Designing an antibody Fv against a Pam3 gp18-like baseplate plug protein

The target was a cyanophage baseplate Pam3 plug gp18 domain-containing protein from Formicincola oecophyllae, and the sequence used may represent just one domain of it. The site comprised a loop near the N-terminus, the strands on either side of that loop, and some nearby residues from later in the chain.

Target sequence: MITIYFEPSQYTAPPFQFSCALAEDNMTVSITWNAAAGRWYFRLQDGSFETLLYRPLIASPVDYDFNLVAGLSASSIVFREATQMFEITP

Starting Fv, heavy and light variable domains: VH: QVQLKESGPGILQPSQTLSLTCSFSGFSGPAEGLSFSWIRQPSGKGLEWLAHIQPGDIKNYNPSLKSRLKISKDTSNNQVFLKITSVDTADTATYYCVQPQEAYWGQGTSVTVSS VL: DIVLTQSPGSLAVSLGQRATISCRASESLDMDGTDYLHWYQQKPGQPPKLLIYRASNRASGIPDRFSGSGSRTDFTLTINPVEADDVATYYCQQGLKYPLTFGAGTKLEIK

Predicted starting complex, target first:
Amino acid sequence: MITIYFEPSQYTAPPFQFSCALAEDNMTVSITWNAAAGRWYFRLQDGSFETLLYRPLIASPVDYDFNLVAGLSASSIVFREATQMFEITP
Amino acid sequence: QVQLKESGPGILQPSQTLSLTCSFSGFSGPAEGLSFSWIRQPSGKGLEWLAHIQPGDIKNYNPSLKSRLKISKDTSNNQVFLKITSVDTADTATYYCVQPQEAYWGQGTSVTVSS
Amino acid sequence: DIVLTQSPGSLAVSLGQRATISCRASESLDMDGTDYLHWYQQKPGQPPKLLIYRASNRASGIPDRFSGSGSRTDFTLTINPVEADDVATYYCQQGLKYPLTFGAGTKLEIK
């Protein structure tokens, strides 16, 4: 399991983004503020930077895993509320 | 109070490795959650972004220098490092450590590569 | 790479008048409704100082006479009124895509 701390983009920081190897492809995760919705959104892009998923960033509580990529990947990506970390199981 | 302080060798010869250190302090929150950039400016010229490190040891490099650049962060000692291998006179510049999440810039450190 | 084209390269403005500096990006700087275009002021021997972040937000401690506008590819820094302390070089910077890039700068002088 790989963990990545979420750093919300502020001031001059670029959009929060990382690459991760999932079962199906090397993917790019981006977290951006959606102004119309007033919340953070999760974006998953494949190796060609085609958007496969764009959804609200939903946090998981300590005892339940909400898999952000369920139905798209055999891997999992969970955002843990308590730690503010992405937990990635390739 | 937030501080960024760069340090480096001042003067190098061509082919040597430039090692830069940025010491940071005064940020609220954990050092593990901080991103840093290195930016350089040759005398009388514009600004060039070199590298960025974000939480989780995620790194991005300027592709024009990518094979020569190495960025790292030591959260135990509150330091960020940049190495540039095989320097040339074109690497003569002021080098800045930048914390973009709160838009802080260090004072810069002058580096001269001379034959 | 996203190229930022600043214009003019230099300008001279009378005290109390308006200065306008343009930055045009080779690609849109918008992502999800936010424009990742920033403006800096740099005086000789000093690091750049942030004036405006994300196109239109003034940084802390920056007076109202500095303002930013524009979206996507076309951005403007306005200084109104110009004061003697504003003699500097001004840079735009995009923070959207790697490699991060800067404009070539605009030198502001008092005439």

All structures and binding effects described here were computed, and nothing was measured. Residues are numbered sequentially along each chain, without an antibody numbering scheme. Each variant was made from the best design so far and compared with it.

The first variant carried heavy-chain P55→R in CDR-H2, where the proline rested against target Y5 and E7. Predicted binding was weaker, and the substitution was dropped. The arginine still met Y5 but no longer E7, and heavy-chain I58 lost touch with target F18. The rigid proline may have held this loop against the target in a way that a long, flexible side chain could not.

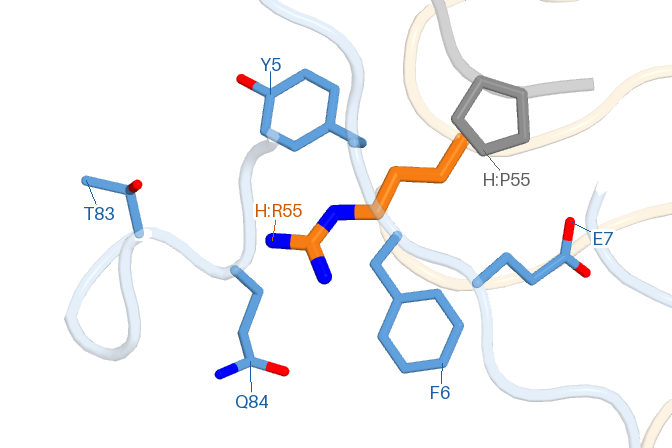
Heavy-chain P55→R near target Y5, F6 and E7, with the old side chain in gray, the new one in orange and target residues in blue. The close-ups each come from a single predicted structure, whose polar contacts are dashed; only those that persist from model to model count as bonds in the text.

Light-chain Y36→I and H38→Y were tried together in CDR-L1. The tyrosine had lain against target P15, and the histidine against target T12. Computed binding went down sharply, and the pair was discarded. The Fv could not be placed reliably on the target, so there were no new contacts to interpret, and neither substitution could be singled out as the cause.

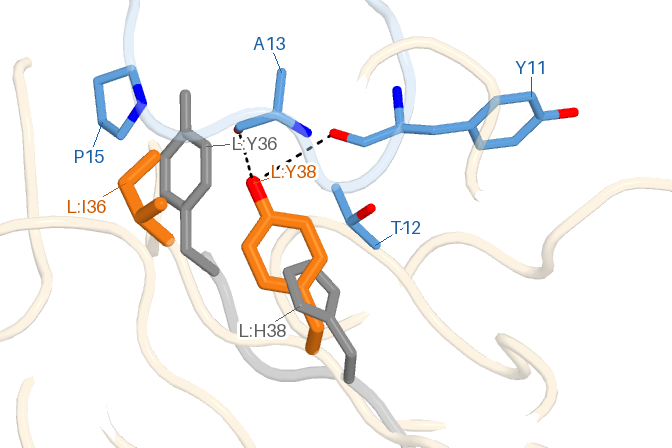
Light-chain Y36→I and H38→Y with target Y11, T12, A13 and P15.

Heavy-chain P100→G changed a CDR-H3 residue whose backbone hydrogen-bonded to target T12 and A13, and which also nestled against A13. The result was a large predicted loss, so proline stayed. Glycine only grazed the target loop from S9 to T12, and a backbone hydrogen bond between heavy-chain S35 and target E7 disappeared. Proline restricts the backbone while glycine frees it, so CDR-H3 probably lost the shape that paired with the target loop.

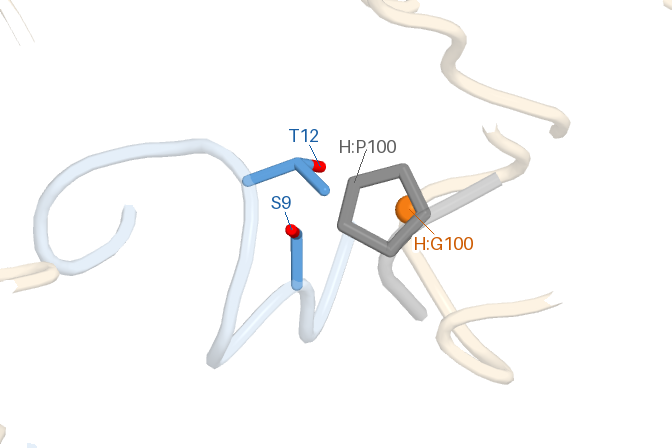
Heavy-chain P100→G near target S9 and T12, with the earlier binder overlaid on the new pose.

Another variant combined light-chain D32→F in CDR-L1 with light-chain R54→M in CDR-L2. The aspartate had formed a salt bridge with target R43, hydrogen-bonded to target T32 and touched target Y54. The arginine had hydrogen-bonded to the backbone of target S9 and Y11 and lain along Q10. Predicted binding was much weaker, and neither change was kept. No dependable bound arrangement emerged. Both new side chains lacked the polar groups behind the old bonds, a plausible cause, though their effects could not be separated.

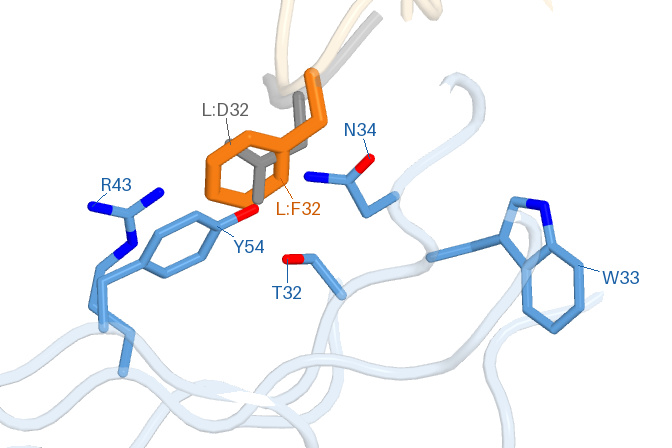
Light-chain D32→F near target T32, R43 and Y54, with the variant overlaid on the earlier design's pose.

In CDR-L3, light-chain L96→F replaced a leucine that sat against target P15. This was predicted to impair binding and was not retained. Despite its greater size, phenylalanine made only glancing contact with P15, suggesting that a flat, stiff ring fitted this spot less well than branched leucine.

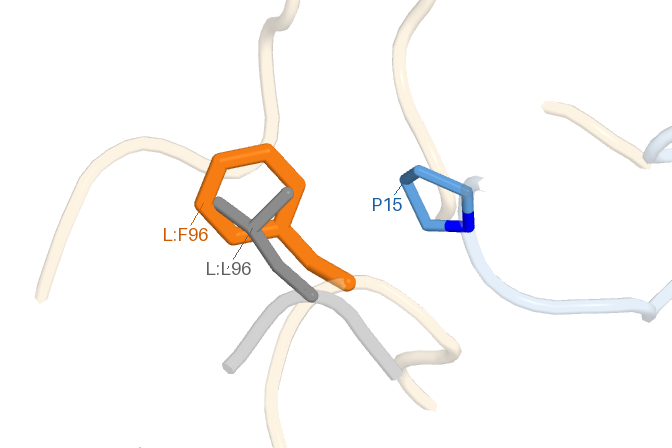
Light-chain L96→F beside target P15.

Light-chain L96→P was then paired with light-chain Y98→A, changing the CDR-L3 residues that covered target P15 and P14, respectively. Computed binding fell steeply, and the starting design stood. The new proline hardly reached P15, and the alanine had no lasting contact. Light-chain R54 gained a hydrogen bond to the target Q10 backbone, but backbone hydrogen bonds linking heavy-chain S35 to target E7 and heavy-chain Q54 to target Q17 were lost. Uncovering the target's adjacent prolines may have unsettled the wider interface.

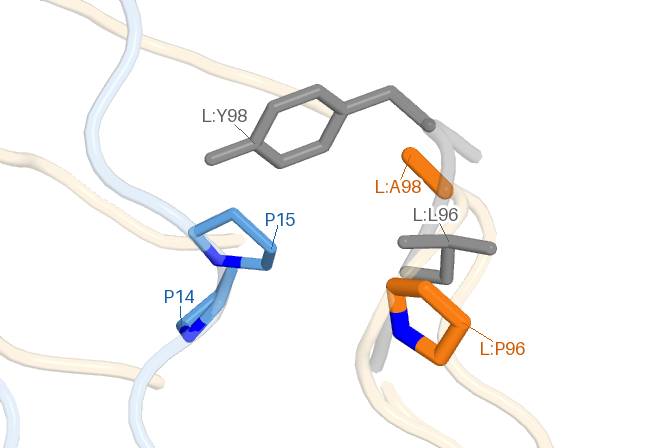
Light-chain L96→P and Y98→A with target P14 and P15.

Light-chain D32→N exchanged the aspartate that engaged target T32, R43 and Y54 for a neutral residue of similar shape. It gave a predicted loss and was set aside. Asparagine preserved the hydrogen bond to T32 but gave up the salt bridge to R43 and the contact with Y54. Because the size scarcely changed, the negative charge was probably what mattered.

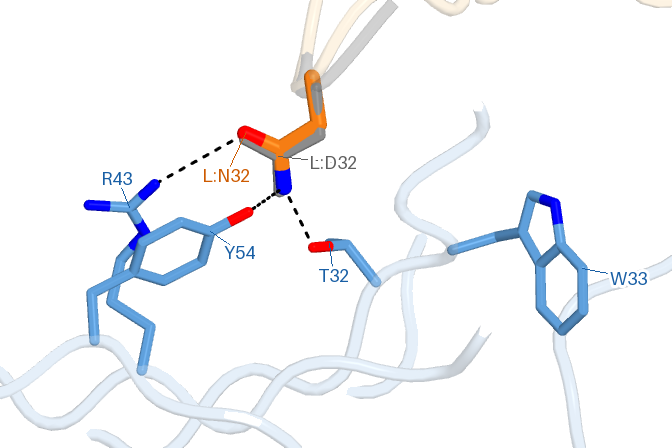
Light-chain D32→N with target T32, W33, R43 and Y54.

In the framework, light-chain Y53→F removed the hydroxyl from a ring that leaned on target Y11. Predicted binding was about the same, and tyrosine was left in place. Phenylalanine met Y11 too, so the contact seemed to depend on the ring rather than the hydroxyl.

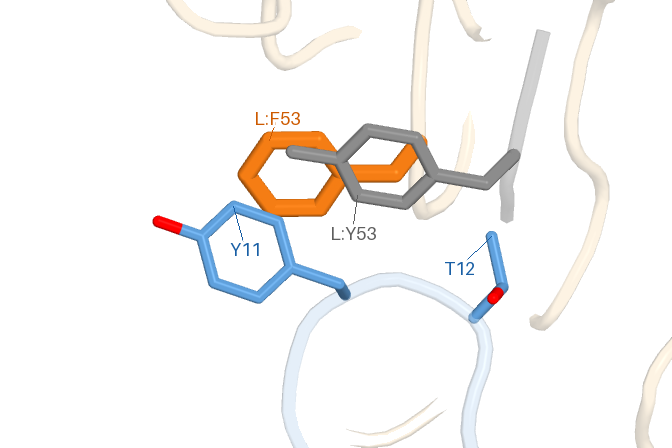
Light-chain Y53→F beside target Y11 and T12.

Heavy-chain G33→A in CDR-H1 came together with light-chain D30→N in CDR-L1. The glycine had only brushed target Y5 and E7, and the aspartate had no consistent target partner. The pair was predicted to improve binding, and this variant became the best design so far. Alanine settled against Y5 and heavy-chain P55 gained contact with target F16, while the asparagine also found no steady partner. A methyl group filling a small gap was the more visible explanation, but removing the light-chain charge could also have contributed, and neither change was tested alone.

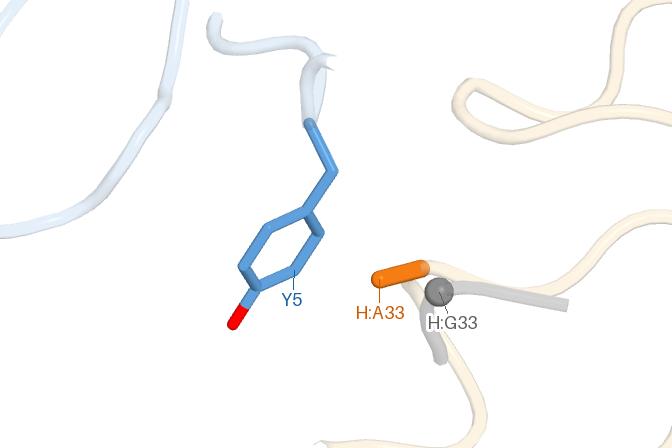
Heavy-chain G33→A beside target Y5.

Heavy-chain I58→D put an acidic residue in CDR-H2 where isoleucine had touched target F18. Computed binding went up, and the substitution was carried forward. Aspartate stayed against F18 and also lay against target Q17, forming a hydrogen bond with it. Nearby, heavy-chain Q54 gained a hydrogen bond to the target P15 backbone and contact with target F16. This strand apparently offered polar partners that a purely hydrocarbon side chain could not use.

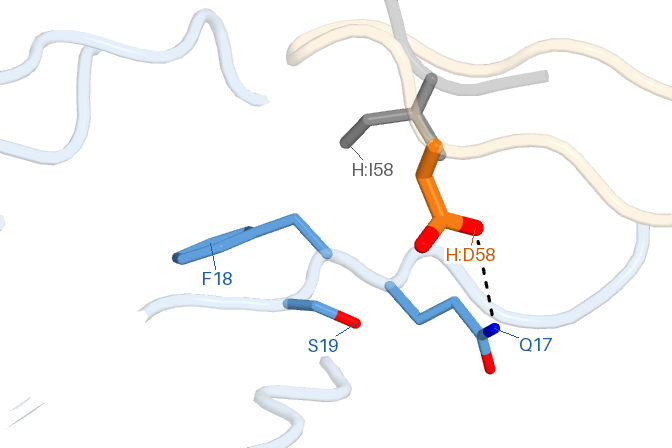
Heavy-chain I58→D with target Q17, F18 and S19.

The next variant joined the reversal heavy-chain D58→I to heavy-chain P100→W. The aspartate had engaged target Q17 and F18, while the proline had bonded through its backbone to target T12 and rested on A13. Predicted binding was weaker, and both changes were dropped. Isoleucine touched only F18. Tryptophan kept the backbone bonds and spread over target T12, A13 and P14, but heavy-chain H52 came away from P14, and heavy-chain Q54 from target P15 and F16. Undoing the aspartate could by itself have explained the loss, leaving the effect of tryptophan uncertain.

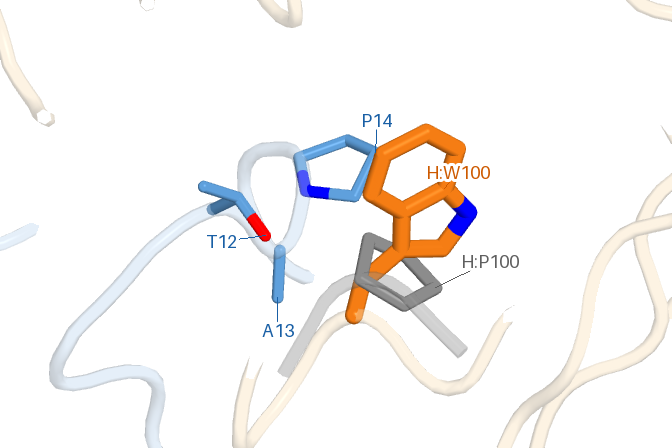
Heavy-chain P100→W with target T12, A13 and P14.

Heavy-chain P100→L altered only that proline, with its contacts to target T12 and A13. Computed binding went down, so proline was retained. Leucine made backbone hydrogen bonds to both residues and pressed against them, yet heavy-chain H52 and Q54 again lost their contacts along target P14 to F16. Taken with the glycine and tryptophan variants, this suggested that the position suited a compact, rigid residue, and that extra bulk gained local contact at the expense of CDR-H2.

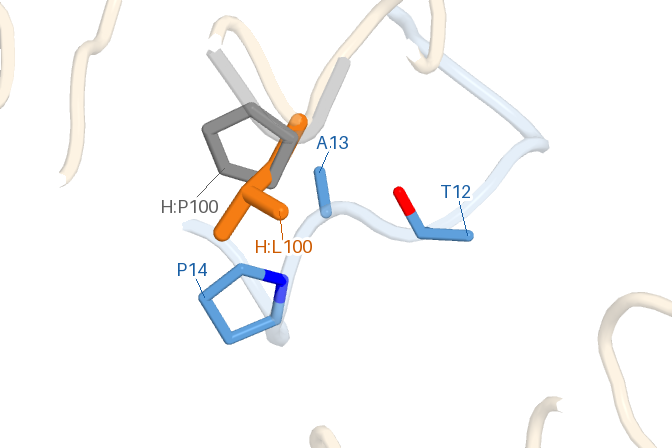
Heavy-chain P100→L with target T12, A13 and P14.

Light-chain G95→A added a methyl group in CDR-L3, where glycine skimmed target A13, P14 and P15. Computed binding was essentially unchanged, and the substitution was not adopted. Alanine remained in faint contact with those residues and with target T12, so there seemed to be room for the methyl but little for it to grip.

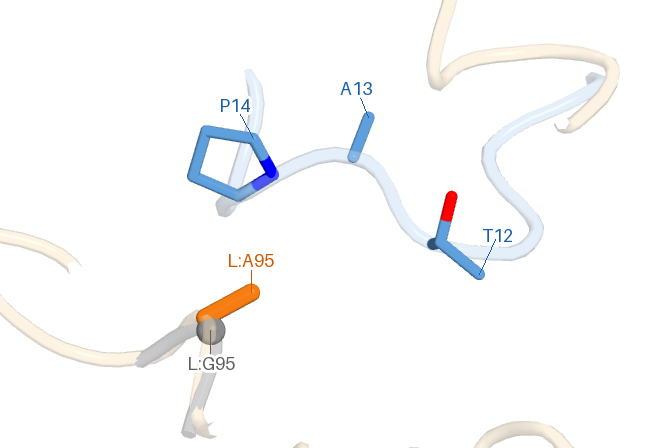
Light-chain G95→A with target T12, A13 and P14.

Light-chain Y98→N replaced the ring lying on target P14 with a short amide. A predicted loss followed, and tyrosine stayed. Asparagine made no stable contact with the target, and the heavy-chain H52 and Q54 contacts along target P14 to F16 were lost as well. Aromatic rings often stack well on proline, and asparagine was probably too small to stand in.

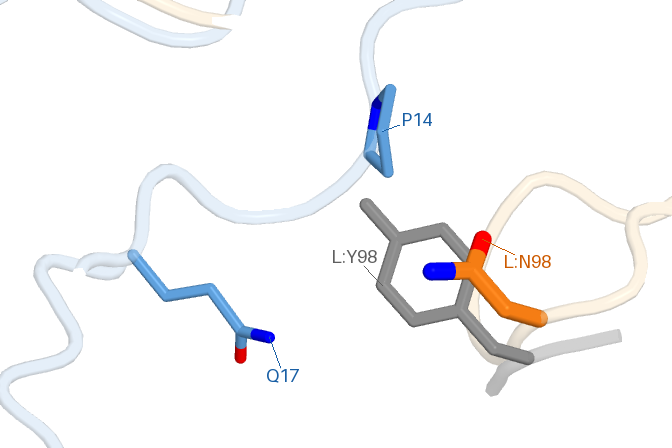
Light-chain Y98→N near target P14 and Q17.

Light-chain Y98→R tried a long, positively charged side chain in place of the same ring on target P14. It was predicted to impair binding severely and was discarded. Arginine came only loosely against target P14, P15 and Q17, and the same heavy-chain contacts disappeared. Length apparently could not replace an aromatic face, a reading that also fitted the asparagine and alanine variants.

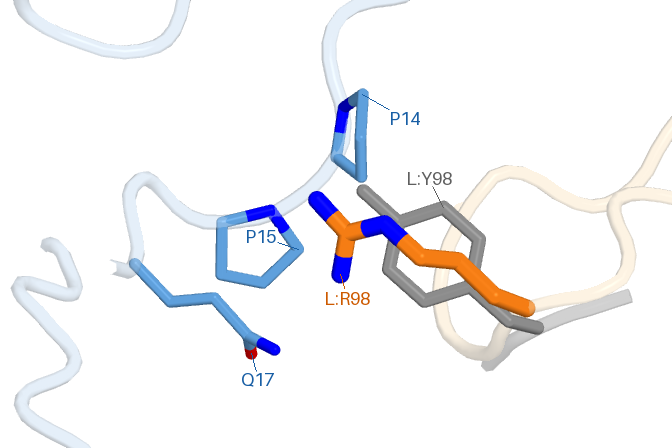
Light-chain Y98→R near target P14, P15 and Q17.

In CDR-L1, light-chain G33→D changed a glycine that lay just within reach of target A35. Predicted binding was weaker, and glycine was kept. Aspartate touched A35 just as lightly, and light-chain D32 gained packing against target T32. The contacts did not explain this outcome.

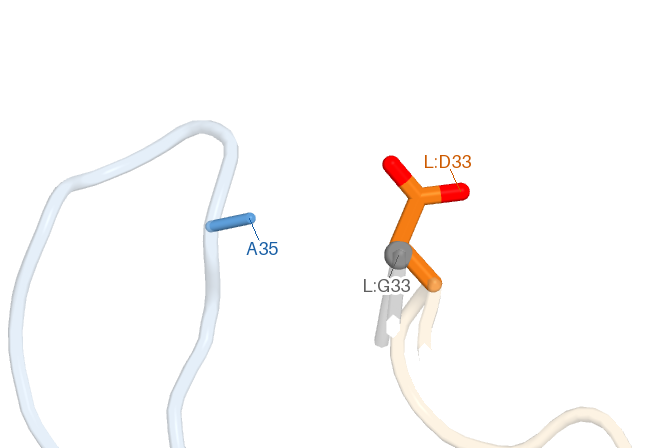
Light-chain G33→D beside target A35.

Heavy-chain L34→K changed a CDR-H1 leucine that had no persistent contact with the target. The substitution gave a predicted gain and was kept. Lysine formed a salt bridge with target E7, and neighbouring heavy-chain A33 came against E7 too. Meanwhile, heavy-chain Q101 left E7 and light-chain M31 left target T32. The new charge pairing likely outweighed the lost packing.

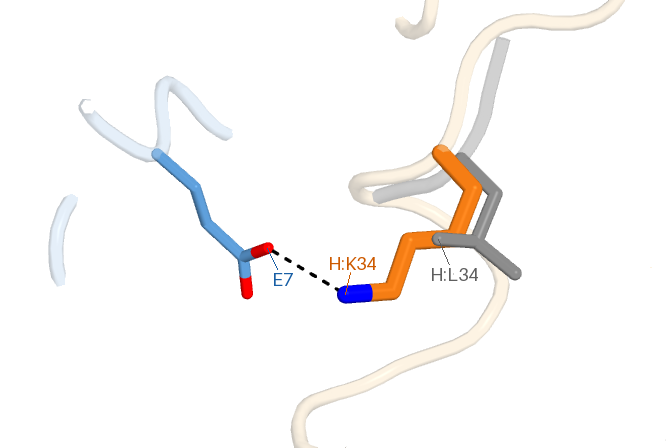
Heavy-chain L34→K beside target E7.

That variant was the best design overall, carrying heavy-chain G33→A, L34→K and I58→D together with light-chain D30→N. Its predicted binding was much stronger than that of the starting Fv, and its interface was modelled with confidence.

Final Fv: VH: QVQLKESGPGILQPSQTLSLTCSFSGFSGPAEAKSFSWIRQPSGKGLEWLAHIQPGDDKNYNPSLKSRLKISKDTSNNQVFLKITSVDTADTATYYCVQPQEAYWGQGTSVTVSS VL: DIVLTQSPGSLAVSLGQRATISCRASESLNMDGTDYLHWYQQKPGQPPKLLIYRASNRASGIPDRFSGSGSRTDFTLTINPVEADDVATYYCQQGLKYPLTFGAGTKLEIK

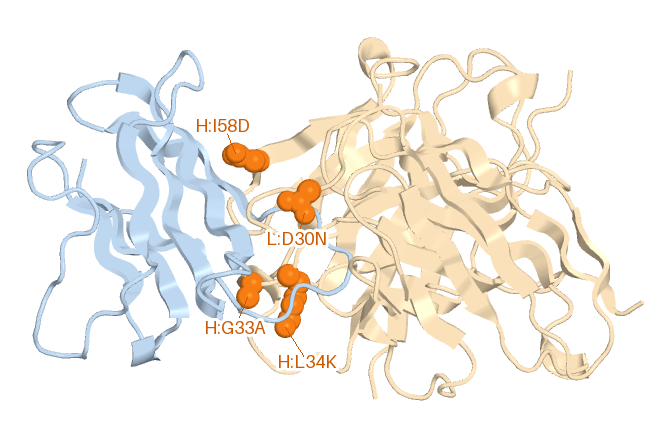
The whole final complex, with the target in pale blue, the binder in pale orange and the side chains that differ from the start as orange spheres.

Overall, the predictions favored a binder that closely followed the target loop from Y11 to P15. That meant compact, rigid heavy-chain P100 pairing with the backbone of target T12 and A13, aromatic light-chain Y98 on target P14, and either tyrosine or phenylalanine at light-chain position 53 against target Y11. Light-chain Y36 and H38 also lined this loop, though they were only tested together. Around the loop, the predictions favored complementary charges and hydrogen bonds: heavy-chain K34 opposite target E7, light-chain D32 opposite target R43, and heavy-chain D58 along target Q17 to S19, where its hydrogen bonds went to S19 in the final model. Small heavy-chain A33 fitted against target Y5, although its benefit was never separated from that of light-chain N30.

The predictions argued against glycine or added bulk at heavy-chain position 100, removing the ring of light-chain Y98, and neutralizing light-chain D32. They also disfavored arginine at heavy-chain position 55, phenylalanine at light-chain position 96 and aspartate at light-chain position 33. Added charge was favored only where it found a specific partner on the target.